Researcher: The target is an alpha/beta hydrolase from Weissella: MAVSRLSFYSKTLKMNTSVNIVLPEHPTGSGKTLLLLHGLGEDENAWLNQTRLTDYASETDITIIMPRVDRSYYTSRDGESQYFEYISQELLQRCRAWFHLSDQRSQTFIAGTSMGGFGALKTD

The starting design is a 70-residue minibinder: MRPPFLYRDDRTVTVASDDDDDSLEVVLLLARILFGPDSTATVRRLDDGSVLVEFRNGGRVVRFIIRFRR

Predicted starting complex, target first:
């Protein structure tokens, strides 16, 4: 199992940002991708620092992507829209290219633990 | 210090997928992350077509709502 910690410039966000990625022990290229969002007041390290995520993920073929999202994602419509575009378009495209992940929509999942979570909760 | 999402029974973790497909594996992984390997789960379909998954570990309850995109 591998953990990658990346910093890069996001054109969508117009700033440098961070993401943590947990790769399965034996990736097949056909596994599932989970975008796992931290809550307000946390950062991209929260899930790794506060849970045994890597222990459980190592038994799966699921790649876990934990991006940093700023407070504006939770506190404004403009921030929510900007981060939705970043996560659903730019971030996924980069991670798929960097790690050769499946581009199948049926294999991509988004989760978070707060009411202000990813905009998928608000889409029809 | 108390982790906020491990104790509150009204906490909902929402999982969204682009397809009505195999989301249960992801939900089970999330449950293990939140409660460890000893949690139990119940699954219930809601009227709007989404799926409610409820995990219990002792007195703690976490609910996942799986919503499917078109």
């Amino acid at each position: 199992m591998a953990v990658s910690r990346l910093s890069f410039y996001s054109k969508t966000l117009k700033m440098n940002t961070s993401v943590n990625i947990v790769l399965p022990e034996h990736p097949t290229g056909s596994g599932k991708t989970l975008l796992l969002l931290h809550g307000l007041g946390e950062d991209e390290n929260a899930w790794l620092n506060q849970t045994r995520l890597t222990d459980y993920a190592s038994e799966t073929d699921i790649t876990i992507i934990m991006p940093r999202v700023d407070r504006s994602y939770y506190t404004s419509r403009d921030g929510e829209s900007q981060y939705f575009e970043y996560i659903s378009q730019e971030l996924l495209q980069r991670c798929r290219a960097w790690f050769h992940l499946s581009d199948q929509r049926s294999q991509t999942f988004i989760a978070g633990t707060s009411m202000g979570g990813f905009g998928a909760l608000k889409t029809d | 210090m108390r982790p906020p999402f491990l104790y509150r029974d009204d906490r909902t973790v929402t999982v969204a997928s682009d397809d009505d497909d195999d989301s249960l594996e992801v939900v089970l992984l999330l449950a293990r992350i939140l409660f460890g390997p000893d949690s139990t789960a119940t699954v219930r379909r809601l009227d709007d077509g989404s799926v409610l998954v409820e995990f219990r570990n002792g007195g703690r309850v976490v609910r996942f709502i799986i919503r499917f995109r078109r």

Where do they meet?

Modeller: The binder's first strand pairs with the backbone of target I110 and G112. Its first helix covers a hydrophobic patch, including target L34, W47, Y56, I62 and F109, with salt bridges to target K32 and E59. All structures here are predicted, and every outcome is computed from them, not measured.

Researcher: Take R11V with R32Q. Strand residue R11 grazes target T113, and helix residue R32 meets target Y56 and E59.

Modeller: The mutant scores level with the parent, our best design so far, so it is set aside. In a shifted pose, V11 rests against target T113 and Q32 keeps Y56, but the E59 salt bridge and the backbone bond to target I110 disappear. Gains and losses may cancel.

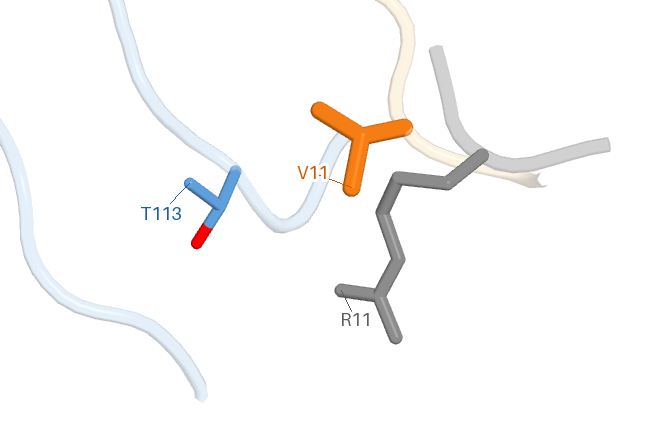
R11V beside target T113, with the old side chain gray, the new one orange and the target blue. Only one of the repeated predictions is pictured each time, with dashes for its possible hydrogen bonds; the text counts only contacts that most of the models share.

Researcher: What about R32Q with V13I and V15L? Both strand valines lightly touch the target's F109 to T113 stretch.

Modeller: The prediction hardly changes. The larger side chains still only skim the target, and the bonds to target E59 and I110 are again lost.

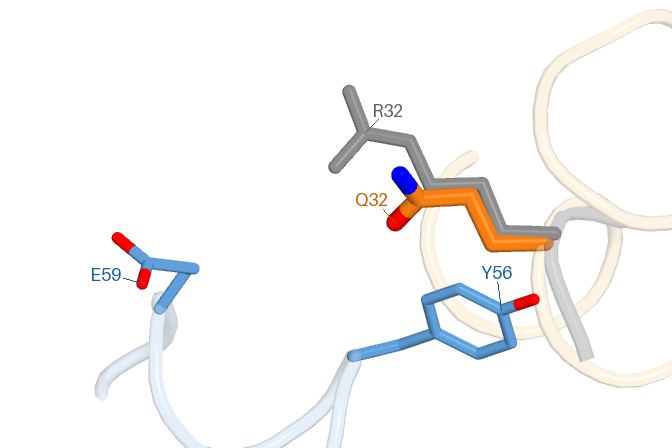
R32Q with target Y56 and E59.

Researcher: And V13H, D21Y and R69S? V13 brushes target G112 and T113; in the loops, D21 has no stable partner and R69 skims target I110 and T123.

Modeller: It roughly ties with the parent. Its placement is uncertain, so contacts offer no explanation.

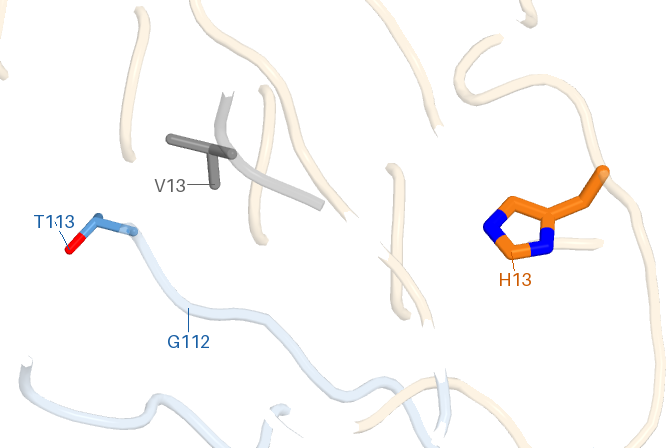
V13H laid onto the parent's pose, near target G112 and T113.

Researcher: Consider V15I, S23W and P37A. V15 grazes target F109 to A111, helix residue S23 meets F109, and loop residue P37 meets target Y56.

Modeller: This comes out ahead in the prediction and becomes the parent. The binder shifts, with W23 against target F109, I15 just reaching F109 and A120, and A37 free. An aromatic ring may cover that phenylalanine better than serine does, though no edit is isolated.

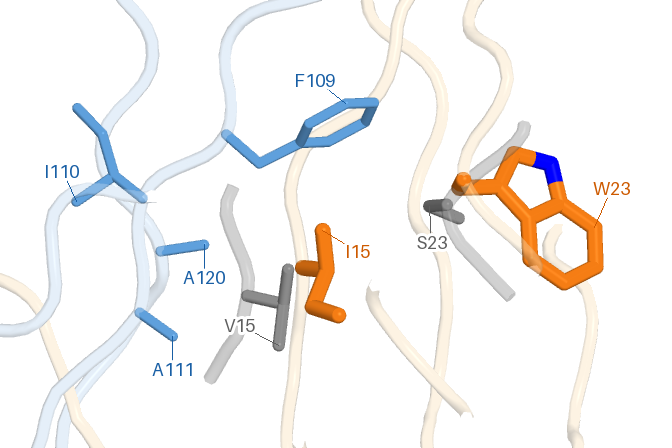
V15I and S23W with target F109, I110, A111 and A120.

Researcher: What of F5L, L6D and R32Q? In the N-terminal loop, F5 lies on target G117 and L6 is unengaged; R32 still bridges to target E59.

Modeller: There is no real change. L5 reaches target W47 and T51, D6 finds no partner, and Q32 keeps only Y56. New packing may offset the lost charge pair.

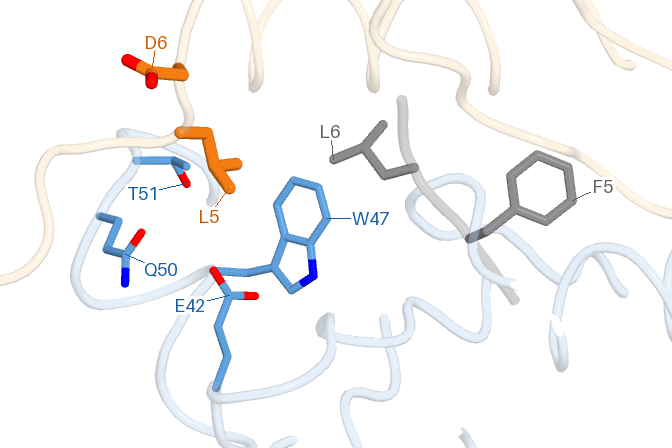
F5L and L6D near target E42, W47, Q50 and T51, with the parent laid onto the new pose.

Researcher: And just F5L and R32Q, from those same contacts?

Modeller: Level again. L5 settles against target W47. With or without L6D the result is similar, suggesting position 6 matters little in this parent.

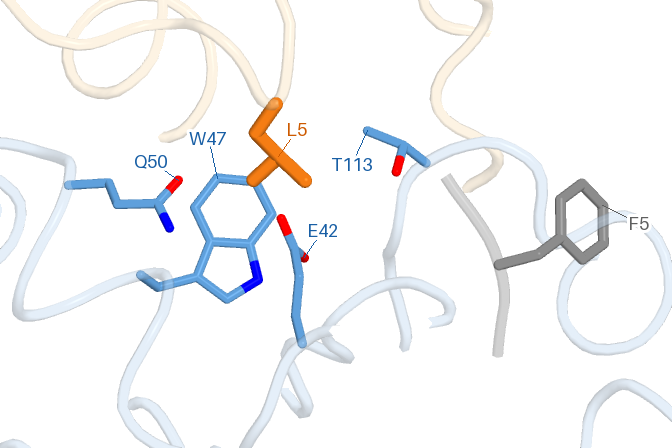
F5L near target E42, W47, Q50 and T113, with the parent laid onto the new pose.

Researcher: How about D22L with R32K? Loop residue D22 sits against target K32, and binder R32 contacts target Y56 and E59.

Modeller: The mutant is less likely to bind, by the model, and has no reliable pose. Removing an acid beside a lysine could be the cost, but R32K may contribute.

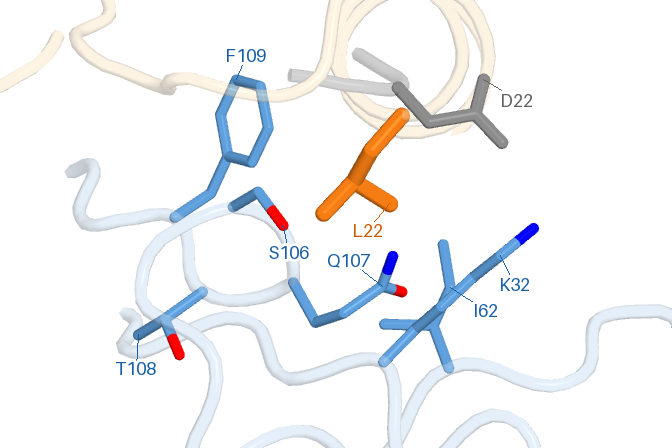
D22L among target K32, S106, Q107 and F109.

Researcher: Take V26W, L29W and G36M. On the helix, V26 contacts target L34 and F109, and L29 contacts target Y56, I62 and I64. Loop residue G36 brushes Y56.

Modeller: It scores far below the parent and cannot be placed with confidence. Two tryptophans probably crowd a patch that smaller aliphatic side chains already fill.

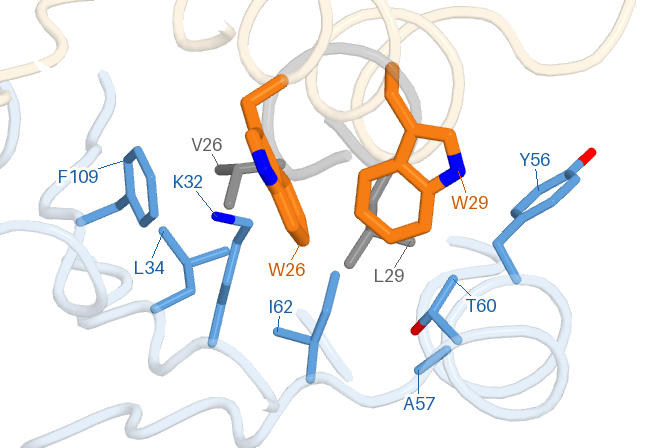
V26W and L29W with target L34, Y56, I62 and F109.

Researcher: And P3Y with E25Y? Loop residue P3 is free, while helix residue E25 pairs with target K32 and touches I62.

Modeller: That comes out behind in the prediction. The pose is uncertain, but as with D22L, an acid near target K32 is gone, which plausibly hurts.

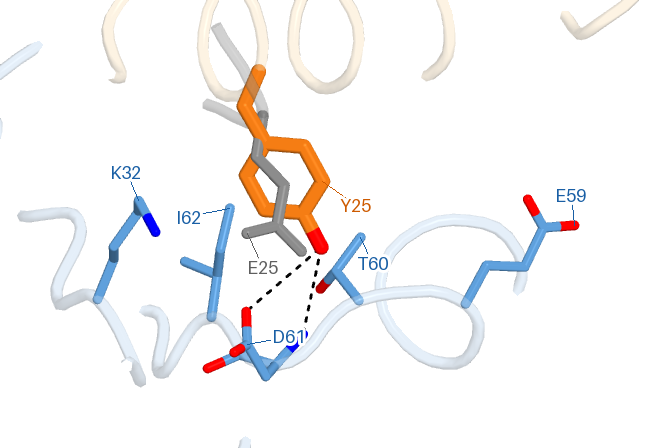
E25Y near target K32, E59 and I62.

Researcher: What about the loop edits L6G and R8A? L6 has no lasting contact, and R8 only grazes target E42.

Modeller: The mutant scores alongside the parent. Neither new residue engages the target, and there was apparently little to lose.

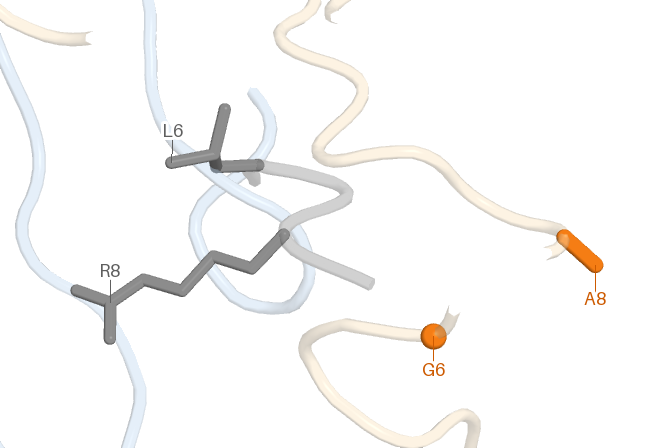
L6G and R8A, with the parent laid onto the new pose and no target residue close enough to draw.

Researcher: Then P3Y and F5W, replacing the free proline and the phenylalanine on target G117?

Modeller: Binding looks about as likely as before, by the model. The binder moves, but neither ring finds a consistent partner.

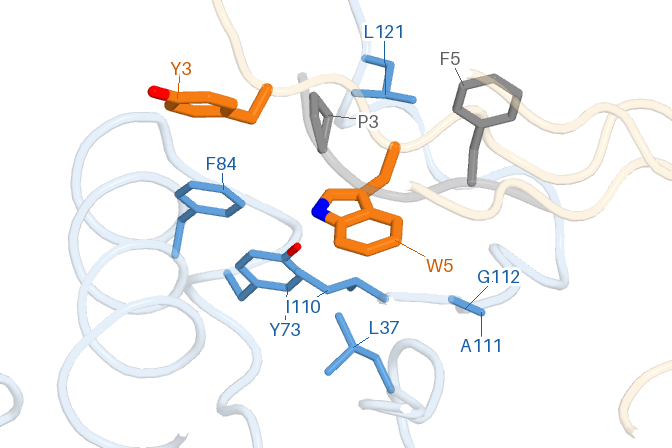
P3Y and F5W with target L37, Y73, F84 and L121.

Researcher: And L6F with R8P, at the unengaged leucine and the arginine near target E42?

Modeller: The prediction is essentially unchanged, so the parent stays. Despite a shifted pose, neither replacement holds on to the target.

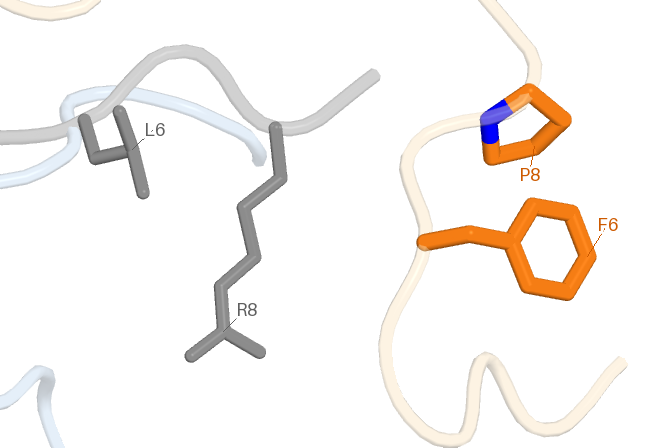
L6F and R8P, with the parent laid onto the new pose and no target residue within drawing range.

Researcher: On the strand, consider V13I and A16L. V13 now lacks a stable contact, and A16 rests on target A120.

Modeller: The modelled interface improves, and both edits carry forward. L16 lies against target F84, I110 and L121 and makes a backbone hydrogen bond with I110. In the shifted pose, I13 meets target T113 and binder F5 gains target Q50. Leucine's longer hydrophobic reach may anchor the strand, although I13 could share the credit.

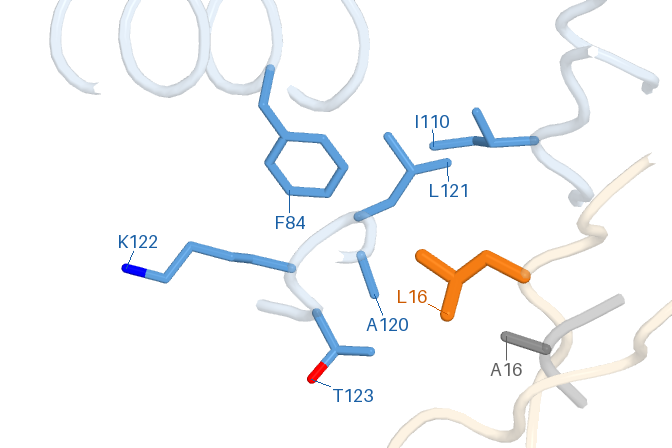
A16L with target F84, I110, A120 and L121.

Researcher: What about F5L, R11L and R32Q? F5 now contacts target W47, Q50, T51 and T113, R11 is free, and R32 retains target Y56 and E59.

Modeller: This scores above the parent and replaces it. L5 keeps target W47, Q50 and T51, adding a backbone hydrogen bond to Q50. L11 grazes target T113, Q32 keeps Y56, and binder R8 gains a salt bridge with target E42. F5L with R32Q made no difference earlier, so R11L or the altered strand may help this loop settle.

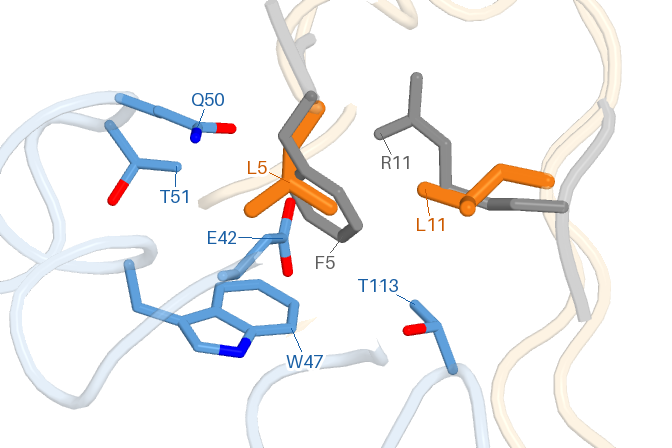
F5L and R11L with target E42, W47, Q50, T51 and T113.

Researcher: Take R2K, T14I and D22K. Loop residue R2 bonds to target L40's backbone. Strand residue T14 pairs with target G112 and touches M115, while D22 bonds to target K32 and Q107.

Modeller: The modelled interface deteriorates sharply. K2 bonds to target G41, and K22 to target S106 while lying against K32. I14 only skims target I110, binder T12 takes over G112, and L16 loses its backbone bond. Charge repulsion and slipped strand pairing are both plausible causes.

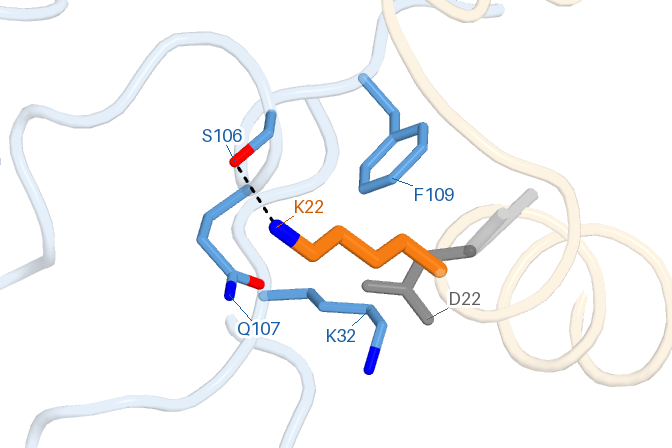
D22K with target K32, S106, Q107 and F109.

Researcher: And L5Y, D22Q and R67D? L5 holds target W47, Q50 and T51, and D22 pairs with target K32. R67, on the fourth strand, brushes target F118, G119 and K122.

Modeller: By the model, this is much less likely to bind. Y5 and D67 have no stable contacts, Q22 touches target K32 without a salt bridge, and the strand pairing slips. Losing both the loop's packing and the charge pair may be responsible.

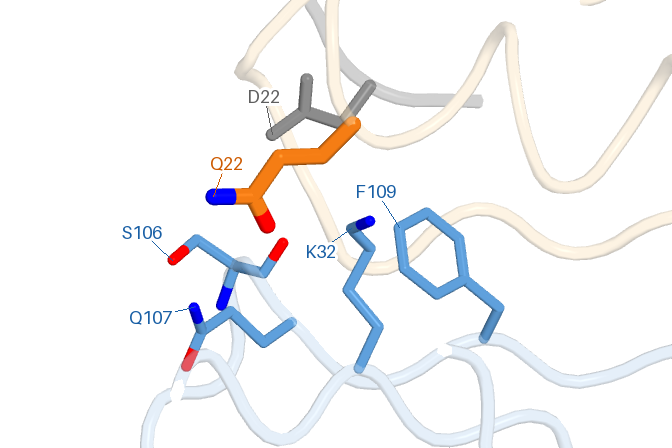
D22Q with target K32, S106, Q107 and F109.

Researcher: How about I15L, I33A and L34I? I15 contacts target F109 and A111. On the binder's helix, I33 meets target T51, L53 and Y56, and binder L34 meets target W47.

Modeller: It scores about even, and the parent stays. L15 and I34 keep their partners, while A33 retains target L53 and gains a backbone bond with target R52. These positions seem to tolerate some aliphatic variation.

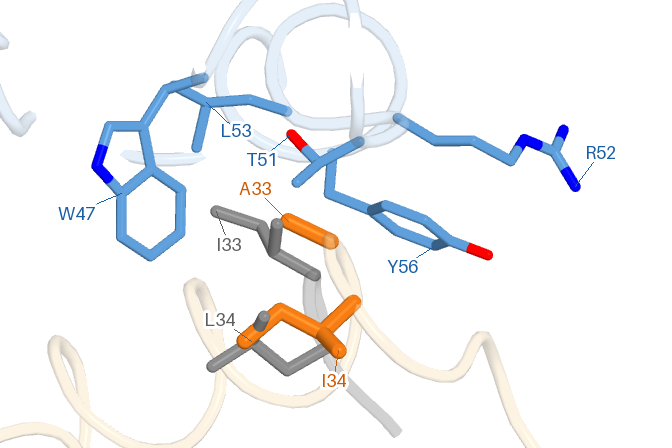
I33A and L34I with target W47, T51, R52, L53 and Y56.

Researcher: What of R2I, L5V and R69N? R2 bonds to target L40, and L5 sits on target W47, Q50 and T51. R69 bonds to target T108's backbone, near the like-charged R105.

Modeller: The prediction puts it far behind. I2 and V5 disengage, N69 just reaches target R105, and the bonds to target E42 and G112 go. Valine may be too short for leucine's site, though the lost arginine hydrogen bonds could matter too.

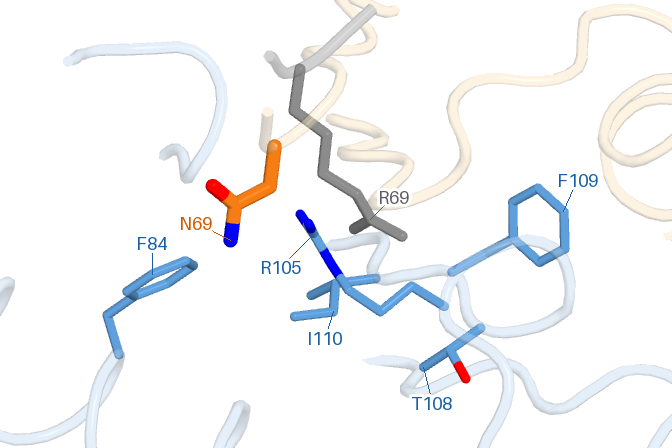
R69N near target F84, R105, T108 and I110.

Researcher: And L6H with T14K? L6 now rests on target T51, and T14 has target G112 and M115.

Modeller: This mutant falls far below the parent in the prediction. H6 loses contact, and K14 pairs with target I110 and touches F118, displacing L16. Both mutants that replace T14 slip along the target strand, suggesting threonine helps set the alignment, though neither changes it alone.

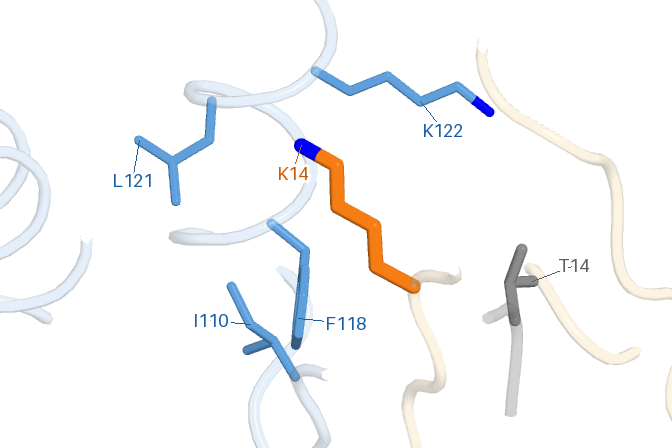
T14K near target I110, F118, L121 and K122, with the parent laid onto the new pose.

Researcher: Which design is best overall?

Modeller: The one carrying F5L, R11L, V13I, V15I, A16L, S23W, R32Q and P37A. It scores far above the start, with a confidently predicted interface: MRPPLLYRDDLTITILSDDDDDWLEVVLLLAQILFGADSTATVRRLDDGSVLVEFRNGGRVVRFIIRFRR

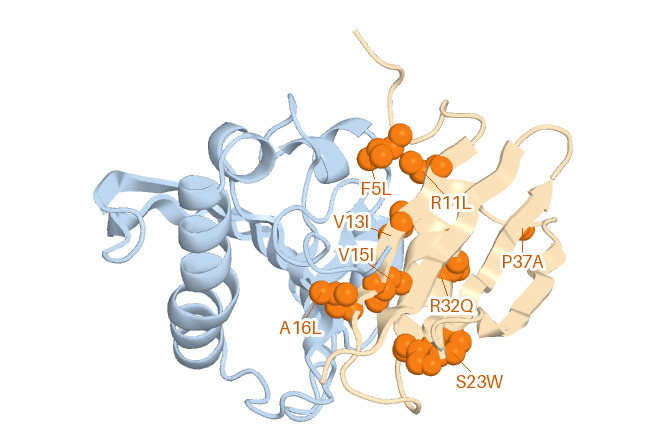
The whole complex, with the target pale blue, the binder pale orange and side chains changed from the start as orange spheres.

Researcher: So what does this target want from a binder?

Modeller: The predictions favor a strand paired through T14 and L16 to target G112 and I110, with large aliphatic residues at 13, 15 and 16. They favor aliphatic helix residues at 26, 29, 30, 33 and 34 over the hydrophobic patch, and acids at 22 and 25 facing target K32. In the N-terminal loop, they favor L5 against target W47, Q50 and T51, supported by L6 and by arginines at 2 and 8 reaching target L40 and E42. The salt bridge to target E59 appears dispensable.

Because the edits come in groups, the warnings are inferences: avoid tryptophans at 26 and 29, losing either acid beside target K32, replacing T14, or changing L5 once its loop is seated.